# A minibinder against a Tox-ART-HYD1 domain-containing protein

The target was a bacterial Tox-ART-HYD1 domain-containing protein, possibly a single domain of it.

Target sequence: MGGDTGKQSLYHYTNEKGANGIFDSNQLNPSLKANNPKDVRYGDGQYLSDIAPETKTPAQLAKQFINVPNKYKYTHYVEIDVSGLEVIKGRDGVFVIPNETALDLIGRIVRSGKVGGK

Starting binder sequence: SAALAAEVRRLIEQVKDHPDKADKVKLAIRSMREAMGDPNAGKLDPFSVDGLPADALEMLRDFIRELIAEIRAQ

Predicted complex (target, then binder):
């Protein structure tokens, strides 16, 4: 059997503006505790999920991620190949790549789209 | 609509004296305003629903009714 175990991917959920910014820059900015202390529970870094965009609505994702309904915050996704990166599980459905700077996504974007929109 | 906003304000009054429920309402309002790009999200009365669109008001109405039902079931 070959030694390469295949790619690992996770999903970044965001709104339309955030998705556009990612595609304009090919970068994913970290969530920083200094900017958002209530939402950055597992350290500075890129926050991702193993929850697939086909399995939940935007409101359900918000209930999962922030415990209140919100159909506006998590309307778009970017599936990111995280092979070779340090990924720490924060809780069920929430993972972090520890990082104080932007993550270069060149060669890592697997797919993207609207949550529930295909 | 004015009637829907008035109903949401009335429902908010029923949860203000339950700190855990009130905090969830404040978070729901602020998170929606931030996601919609409202530059004043952190500057408003945390319970204000002024200027929210009808679909946001419907979401809040339904959510707060659930919180009230939890209070009444204690």
């Amino acid at each position: 059997m070959g030694g390469d175990t295949g790619k690992q991917s996770l999903y970044h959920y965001t709104n339309e503006k955030g998705a556009n910014g990612i595609f304009d820059s090919n970068q994913l900015n970290p969530s920083l505790k200094a900017n958002n202390p209530k939402d950055v529970r597992y350290g500075d870094g890129q926050y991702l999920s193993d929850i697939a965009p086909e399995t939940k609505t935007p409101a359900q994702l918000a209930k999962q991620f922030i415990n209140v309904p919100n159909k506006y915050k998590y309307t778009h996704y970017v599936e990111i190949d995280v092979s070779g990166l340090e990924v720490i599980k924060g809780r069920d459905g929430v993972f972090v790549i520890p990082n104080e700077t932007a993550l270069d996504l060149i060669g890592r974007i697997v797919r993207s789209g609207k949550v529930g929109g295909k | 609509s004015a009637a829907l906003a008035a109903e949401v304000r009335r429902l908010i009054e029923q949860v203000k004296d339950h700190p855990d429920k009130a905090d969830k309402v404040k978070l729901a309002i602020r998170s929606m305003r931030e996601a919609m790009g409202d530059p004043n999200a952190g500057k408003l009365d945390p319970f204000s629903v002024d200027g929210l669109p009808a679909d946001a008001l419907e979401m809040l109405r339904d959510f707060i009714r659930e919180l009230i039902a939890e209070i009444r079931a204690q």

All structures and outcomes here are computational predictions, and none comes from an assay.

## A28Y

The binder substitution A28Y ranked worse than the starting design. A28, on helix 2, had rested against the target's V68, whereas the tyrosine variant could not be placed with confidence. The surroundings, as they stood, may not have accommodated a large ring.

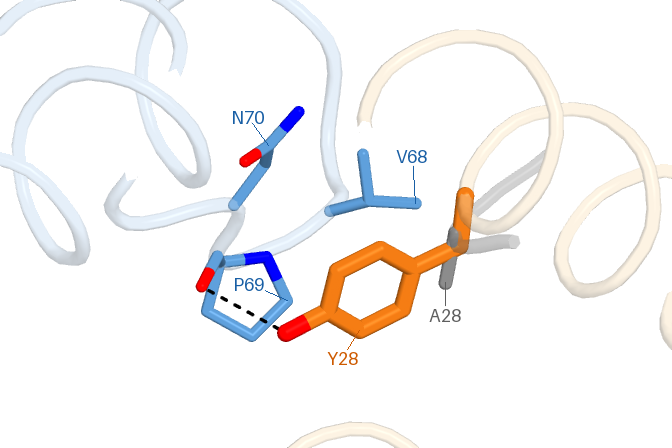
A28Y near the target's V68, P69 and N70, with the old side chain in gray, the new one in orange and target residues in blue. In every panel, a dashed line is a polar contact in that particular model; the description keeps to bonds found in a majority of the models.

## L27Y, M36D and P53Q

Together, L27Y, M36D and P53Q underperformed in silico. On helix 2, L27 had touched the target's V68 and M36 its Y72, which the binder's loop residue P53 only grazed. No reliable complex emerged. A charged aspartate is a plausible misfit beside an aromatic face, but the three effects could not be separated.

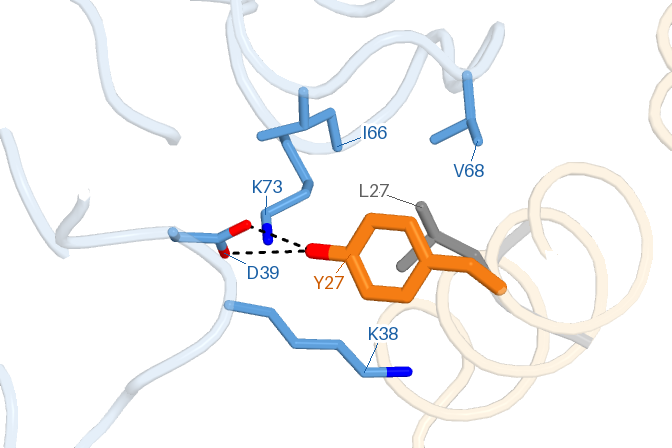
L27Y with the target's K38, D39, I66, V68 and K73.

## M59P

The predicted effect of M59P was negative. M59 had reached from helix 3 across the target's P69, N70 and K71, and without it the binding mode was uncertain. Proline is much shorter, so that contact probably went unreplaced.

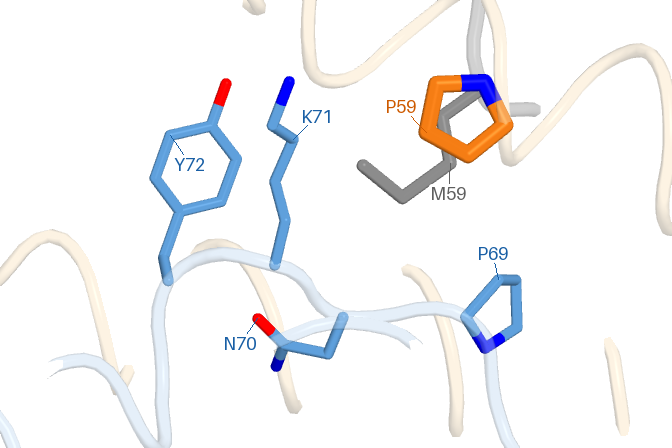
M59P with the target's P69, N70, K71 and Y72.

## A35N

A35N was predicted to bind more weakly. The alanine, on helix 2, had nestled against the target's Y72 and K73. No dependable placement was found with asparagine, whose amide may have been too large for the space.

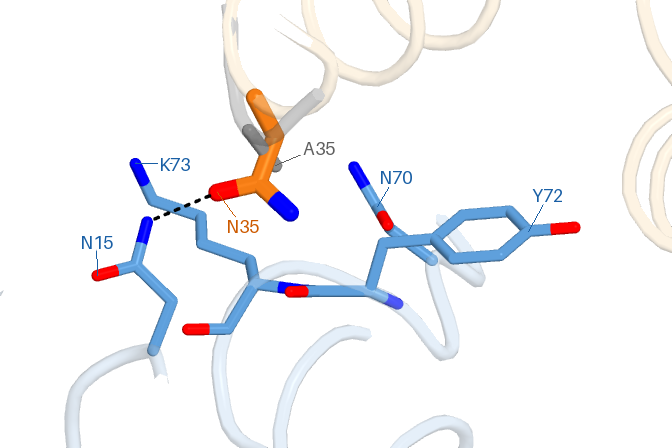
A35N with the target's N15, N70, Y72 and K73.

## L27M

L27M was inferior by the score. Leucine's contact with the target's V68 gave way to an unresolved arrangement. Methionine is also nonpolar, so hydrophobicity alone seemed insufficient here.

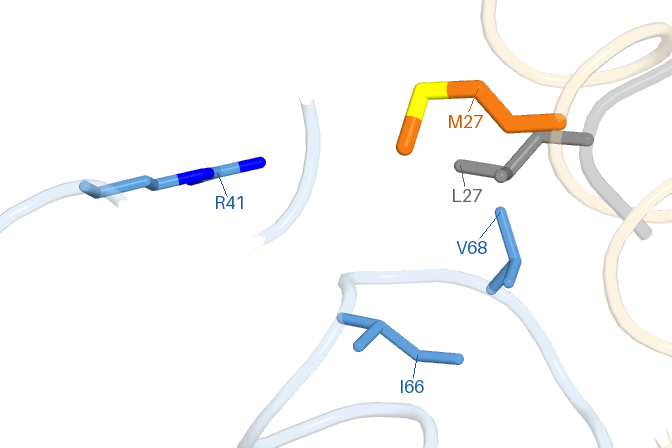
L27M with the target's R41, I66 and V68.

## A56M

A56M ranked worse. A56, on helix 3, had both touched the target's Y72 and hydrogen-bonded to it through the backbone. Such a bond requires a close approach, which methionine may have obstructed, and the variant had no trustworthy fit.

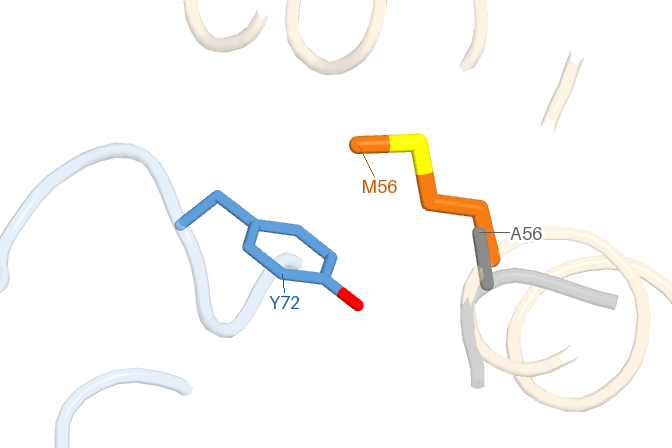
A56M with the target's Y72.

## L27F, D55S and M59I

The combination of L27F, D55S and M59I was predicted to weaken binding. Besides altering the contacts of L27 and M59, it removed D55 of helix 3, which had formed a salt bridge with the target's K71 and a hydrogen bond with Y72. The complex became uncertain. Serine cannot supply that charge pairing, although its share of the loss was not isolated.

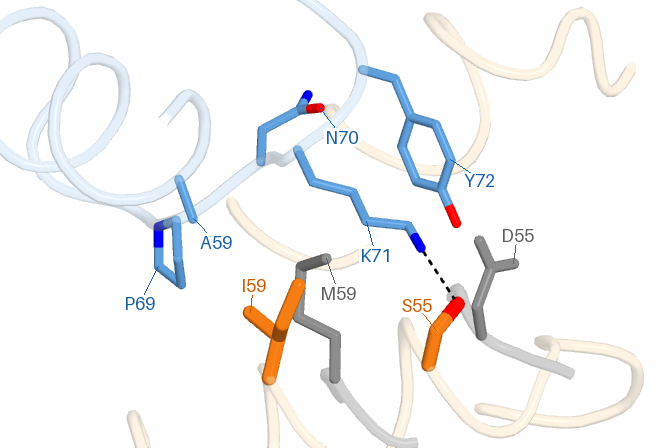
M59I and D55S with the target's A59, P69, N70, K71 and Y72.

## A28F

A28F ranked far worse. As with tyrosine, an aromatic ring replaced the methyl group beside the target's V68, and no convincing complex remained. Bulk again seemed poorly tolerated in this setting.

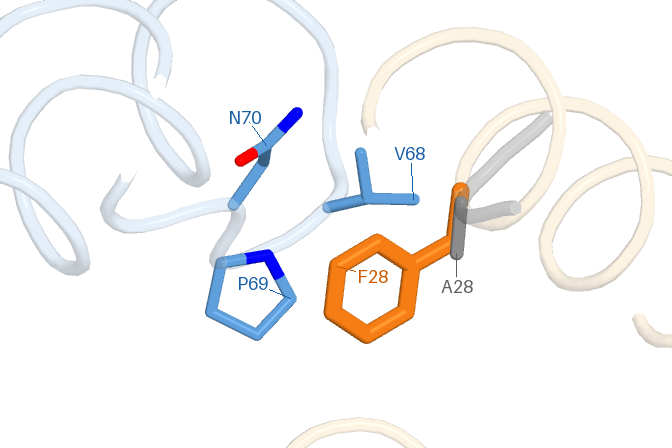
A28F with the target's V68, P69 and N70.

## M32F

M32F underperformed in silico. M32, on helix 2, had lain along the target's N70 and Y72, while the phenylalanine variant lacked a well-defined position. A flexible chain may follow this surface better than a rigid ring.

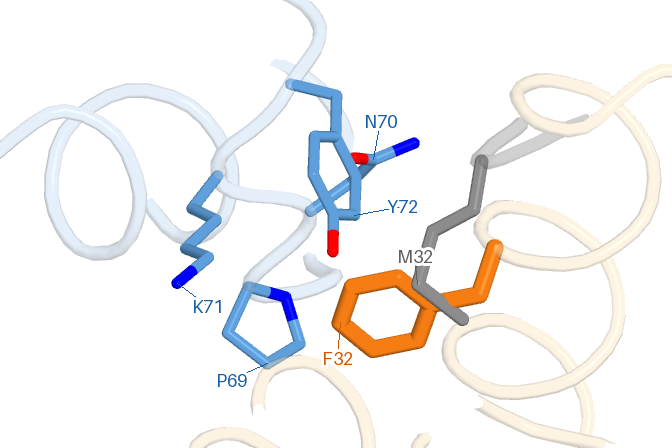
M32F with the target's P69, N70, K71 and Y72.

## K24H

For K24H, the predicted effect was negative and the arrangement uncertain. K24, on helix 2, had only brushed the target's V68, too little contact to explain the result.

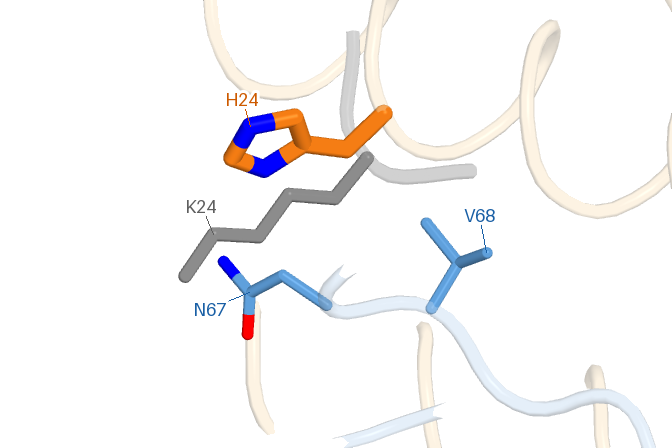
K24H with the target's N67 and V68.

## L27H

L27H was predicted to bind more tightly and became the best design so far. Where leucine had met only the target's V68, histidine also touched K38 and I66 and hydrogen-bonded to D39. Elsewhere, the binder's A28 gained contact with the target's P69, and the binder's F63 lost contact with V68. A compact ring with polar nitrogens probably suited this mix of nonpolar and charged neighbours.

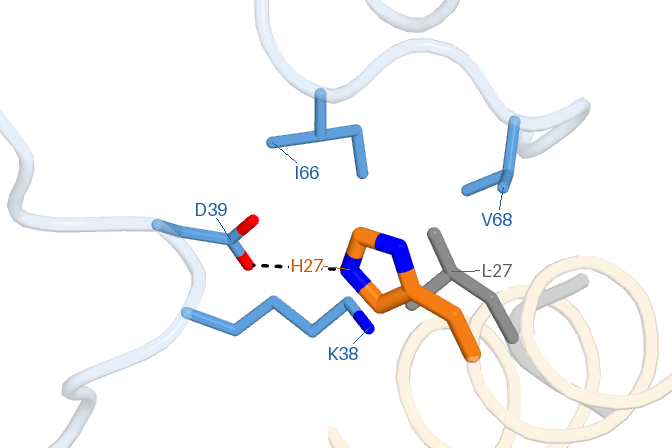
L27H with the target's K38, D39, I66 and V68.

## A56F

Added to the H27 design, A56F was far inferior by the score. Alanine's snug contact and backbone bond with the target's Y72 yielded to an ill-defined complex. Together with A56M, this suggested little spare room at position 56.

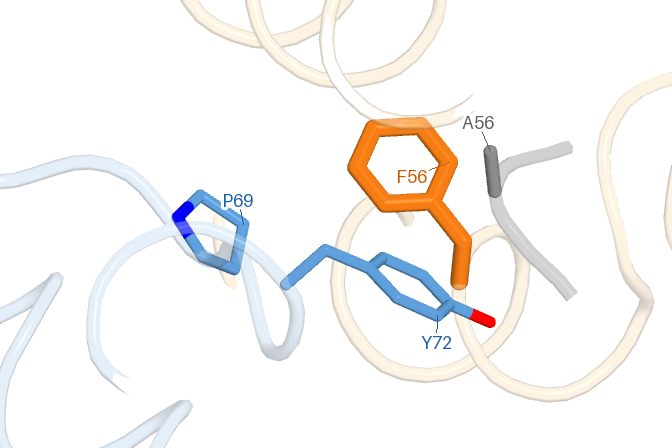
A56F with the target's P69 and Y72.

## M36L

M36L outperformed the H27 design in silico and was carried forward. Both side chains leaned on the target's Y72, so the contacts did not explain the gain. Leucine's lower flexibility may have helped.

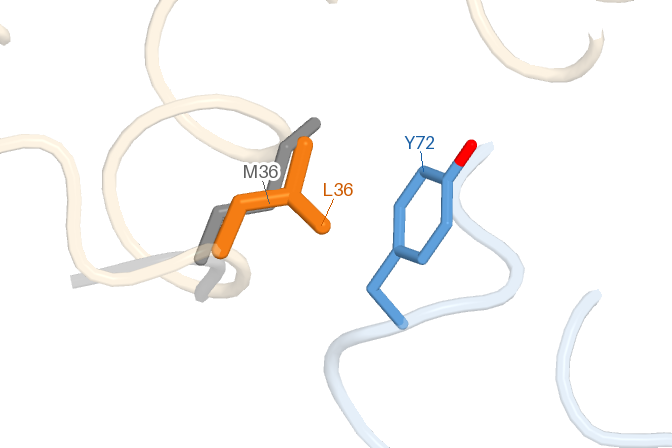
M36L with the target's Y72.

## A28Y with H27 and L36 in place

In this background, A28Y ranked far worse than the best design so far. Alanine had been touching both V68 and P69 of the target, and tyrosine again left the binding mode unresolved. H27 and L36 were apparently not enough to accommodate it.

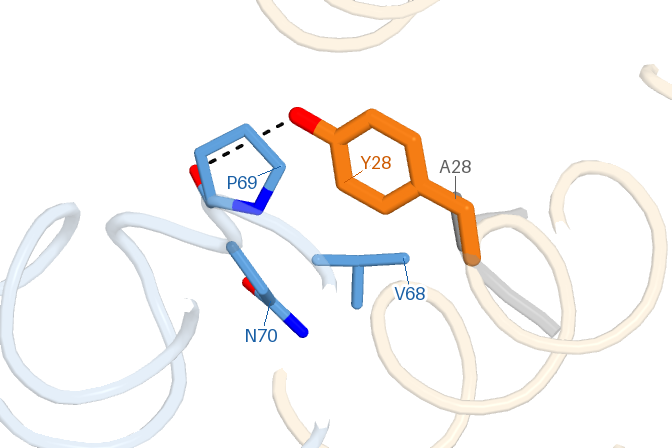
A28Y with the target's V68, P69 and N70.

## A28Y, A35S and M59P

Made together, A28Y, A35S and M59P were predicted to bind more tightly, and all three were kept. Y28 extended alanine's contacts with the target's V68 and P69 to N70, and hydrogen-bonded to the backbone of P69. S35 retained contact with Y72, gave up K73 and added a hydrogen bond to N70. P59 had no lasting target contact, whereas M59 had by then been touching K71 and Y72. The binder's D55 gained a backbone hydrogen bond to K71, and its M32 lost a contact with P69.

A28Y and M59P had each ranked worse alone. Shortening residue 59 may have made room for the tyrosine, since both positions had bordered the target's P69. A35S was never tested alone, however, so the gain belonged to the combination.

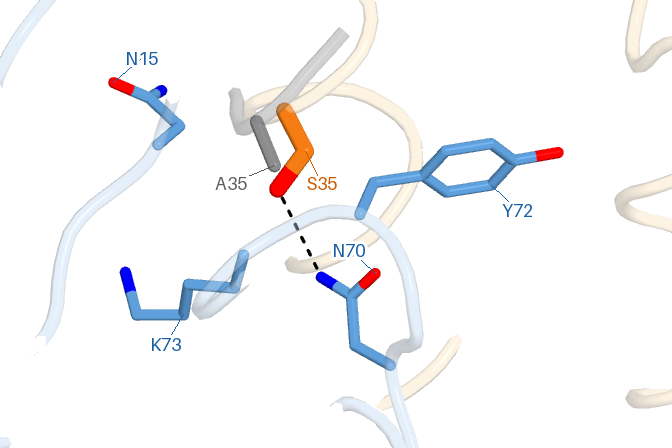
A35S with the target's N15, N70, Y72 and K73.

## H27F, M32F and S35E

The predicted effect of H27F, M32F and S35E was strongly negative. Beforehand, H27 had touched the target's I66 and V68, M32 had touched Y72, and S35 had met Y72 and hydrogen-bonded to N70. No credible complex followed. Lost polarity at 27, rigidity at 32 and a longer, charged side chain at 35 could each have contributed.

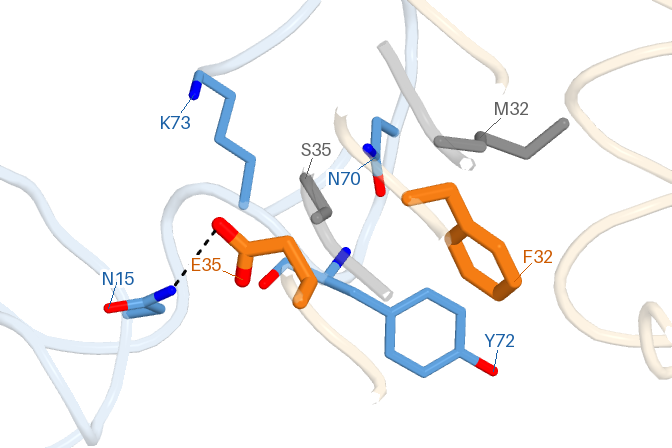
S35E and M32F with the target's N15, N70, Y72 and K73.

## K26P

K26P was superior by the score and became the best design so far. Neither residue at this helix 2 position held a persistent target contact, and the neighbouring H27 stopped resting against the target's I66. The contacts did not explain the gain, though proline may have adjusted the local backbone.

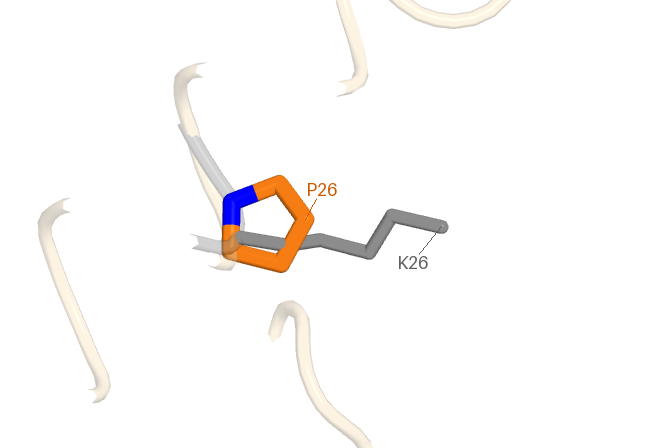
K26P, with no target residue close enough to be drawn.

## M32F in the P26 design

Here M32F was predicted to bind far more weakly. Methionine had spanned the target's N70 and Y72, and phenylalanine once more left the complex in doubt. The repeat in a changed background supported a need for a slender, adaptable side chain.

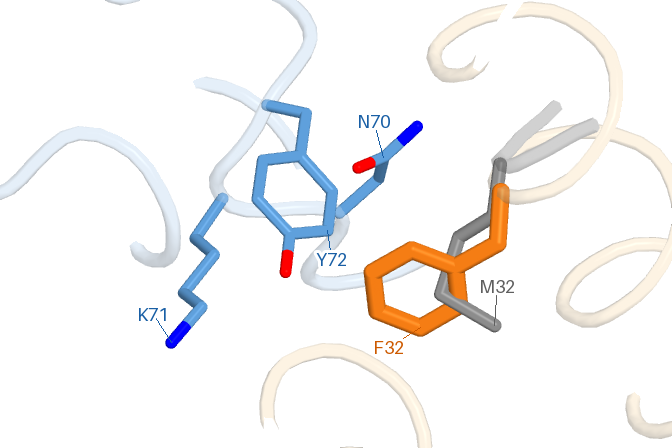
M32F with the target's N70, K71 and Y72.

## The final design

The best design overall carried K26P, L27H, A28Y, A35S, M36L and M59P. It ranked far better than the start, and its interface was predicted with confidence.

Final binder sequence: SAALAAEVRRLIEQVKDHPDKADKVPHYIRSMRESLGDPNAGKLDPFSVDGLPADALEPLRDFIRELIAEIRAQ

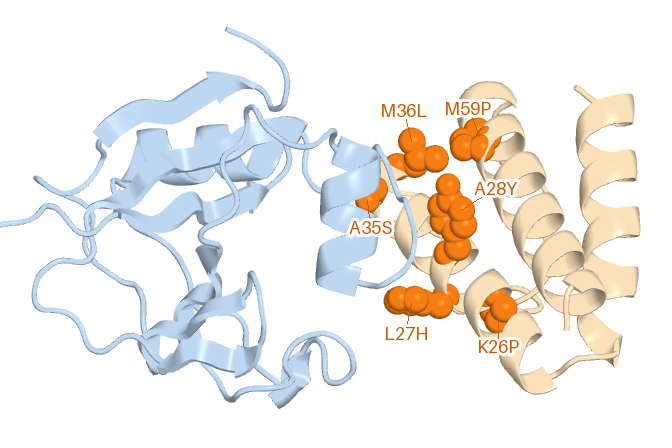
The whole final complex, with the target in pale blue, the binder in pale orange and side chains that differ from the start as orange spheres.

## What the predictions favor

The predictions favored a binder whose helices 2 and 3 gripped the target's loop from V68 to Y72. At the V68 end, they preferred a compact polar ring at binder position 27, where histidine finally touched V68 and hydrogen-bonded to the backbone of I66. Tyrosine at 28 covered V68 to N70 and bonded to the backbone of P69, but was favored only alongside S35 and P59. The binder's F63 added nonpolar contact with P69.

The target's N70 drew hydrogen bonds from the small hydroxyl-bearing residues S31 and S35. Its K71 paired with the binder's acidic D55, which also bonded to Y72. Around Y72, the predictions favored flexible methionine at 32, leucine at 36 and a small alanine at 56, whose backbone bonded to the tyrosine.

They disfavored bulk at 56, phenylalanine at 32, methionine at 27, asparagine at 35, and an aromatic residue at 28 or proline at 59 introduced alone. Evidence against acids at 35 and 36, or against losing D55, came only from combined substitutions. The binder's K24 remained close to the like-charged K63 of the target, although histidine, the only replacement tried, had ranked worse in the starting background.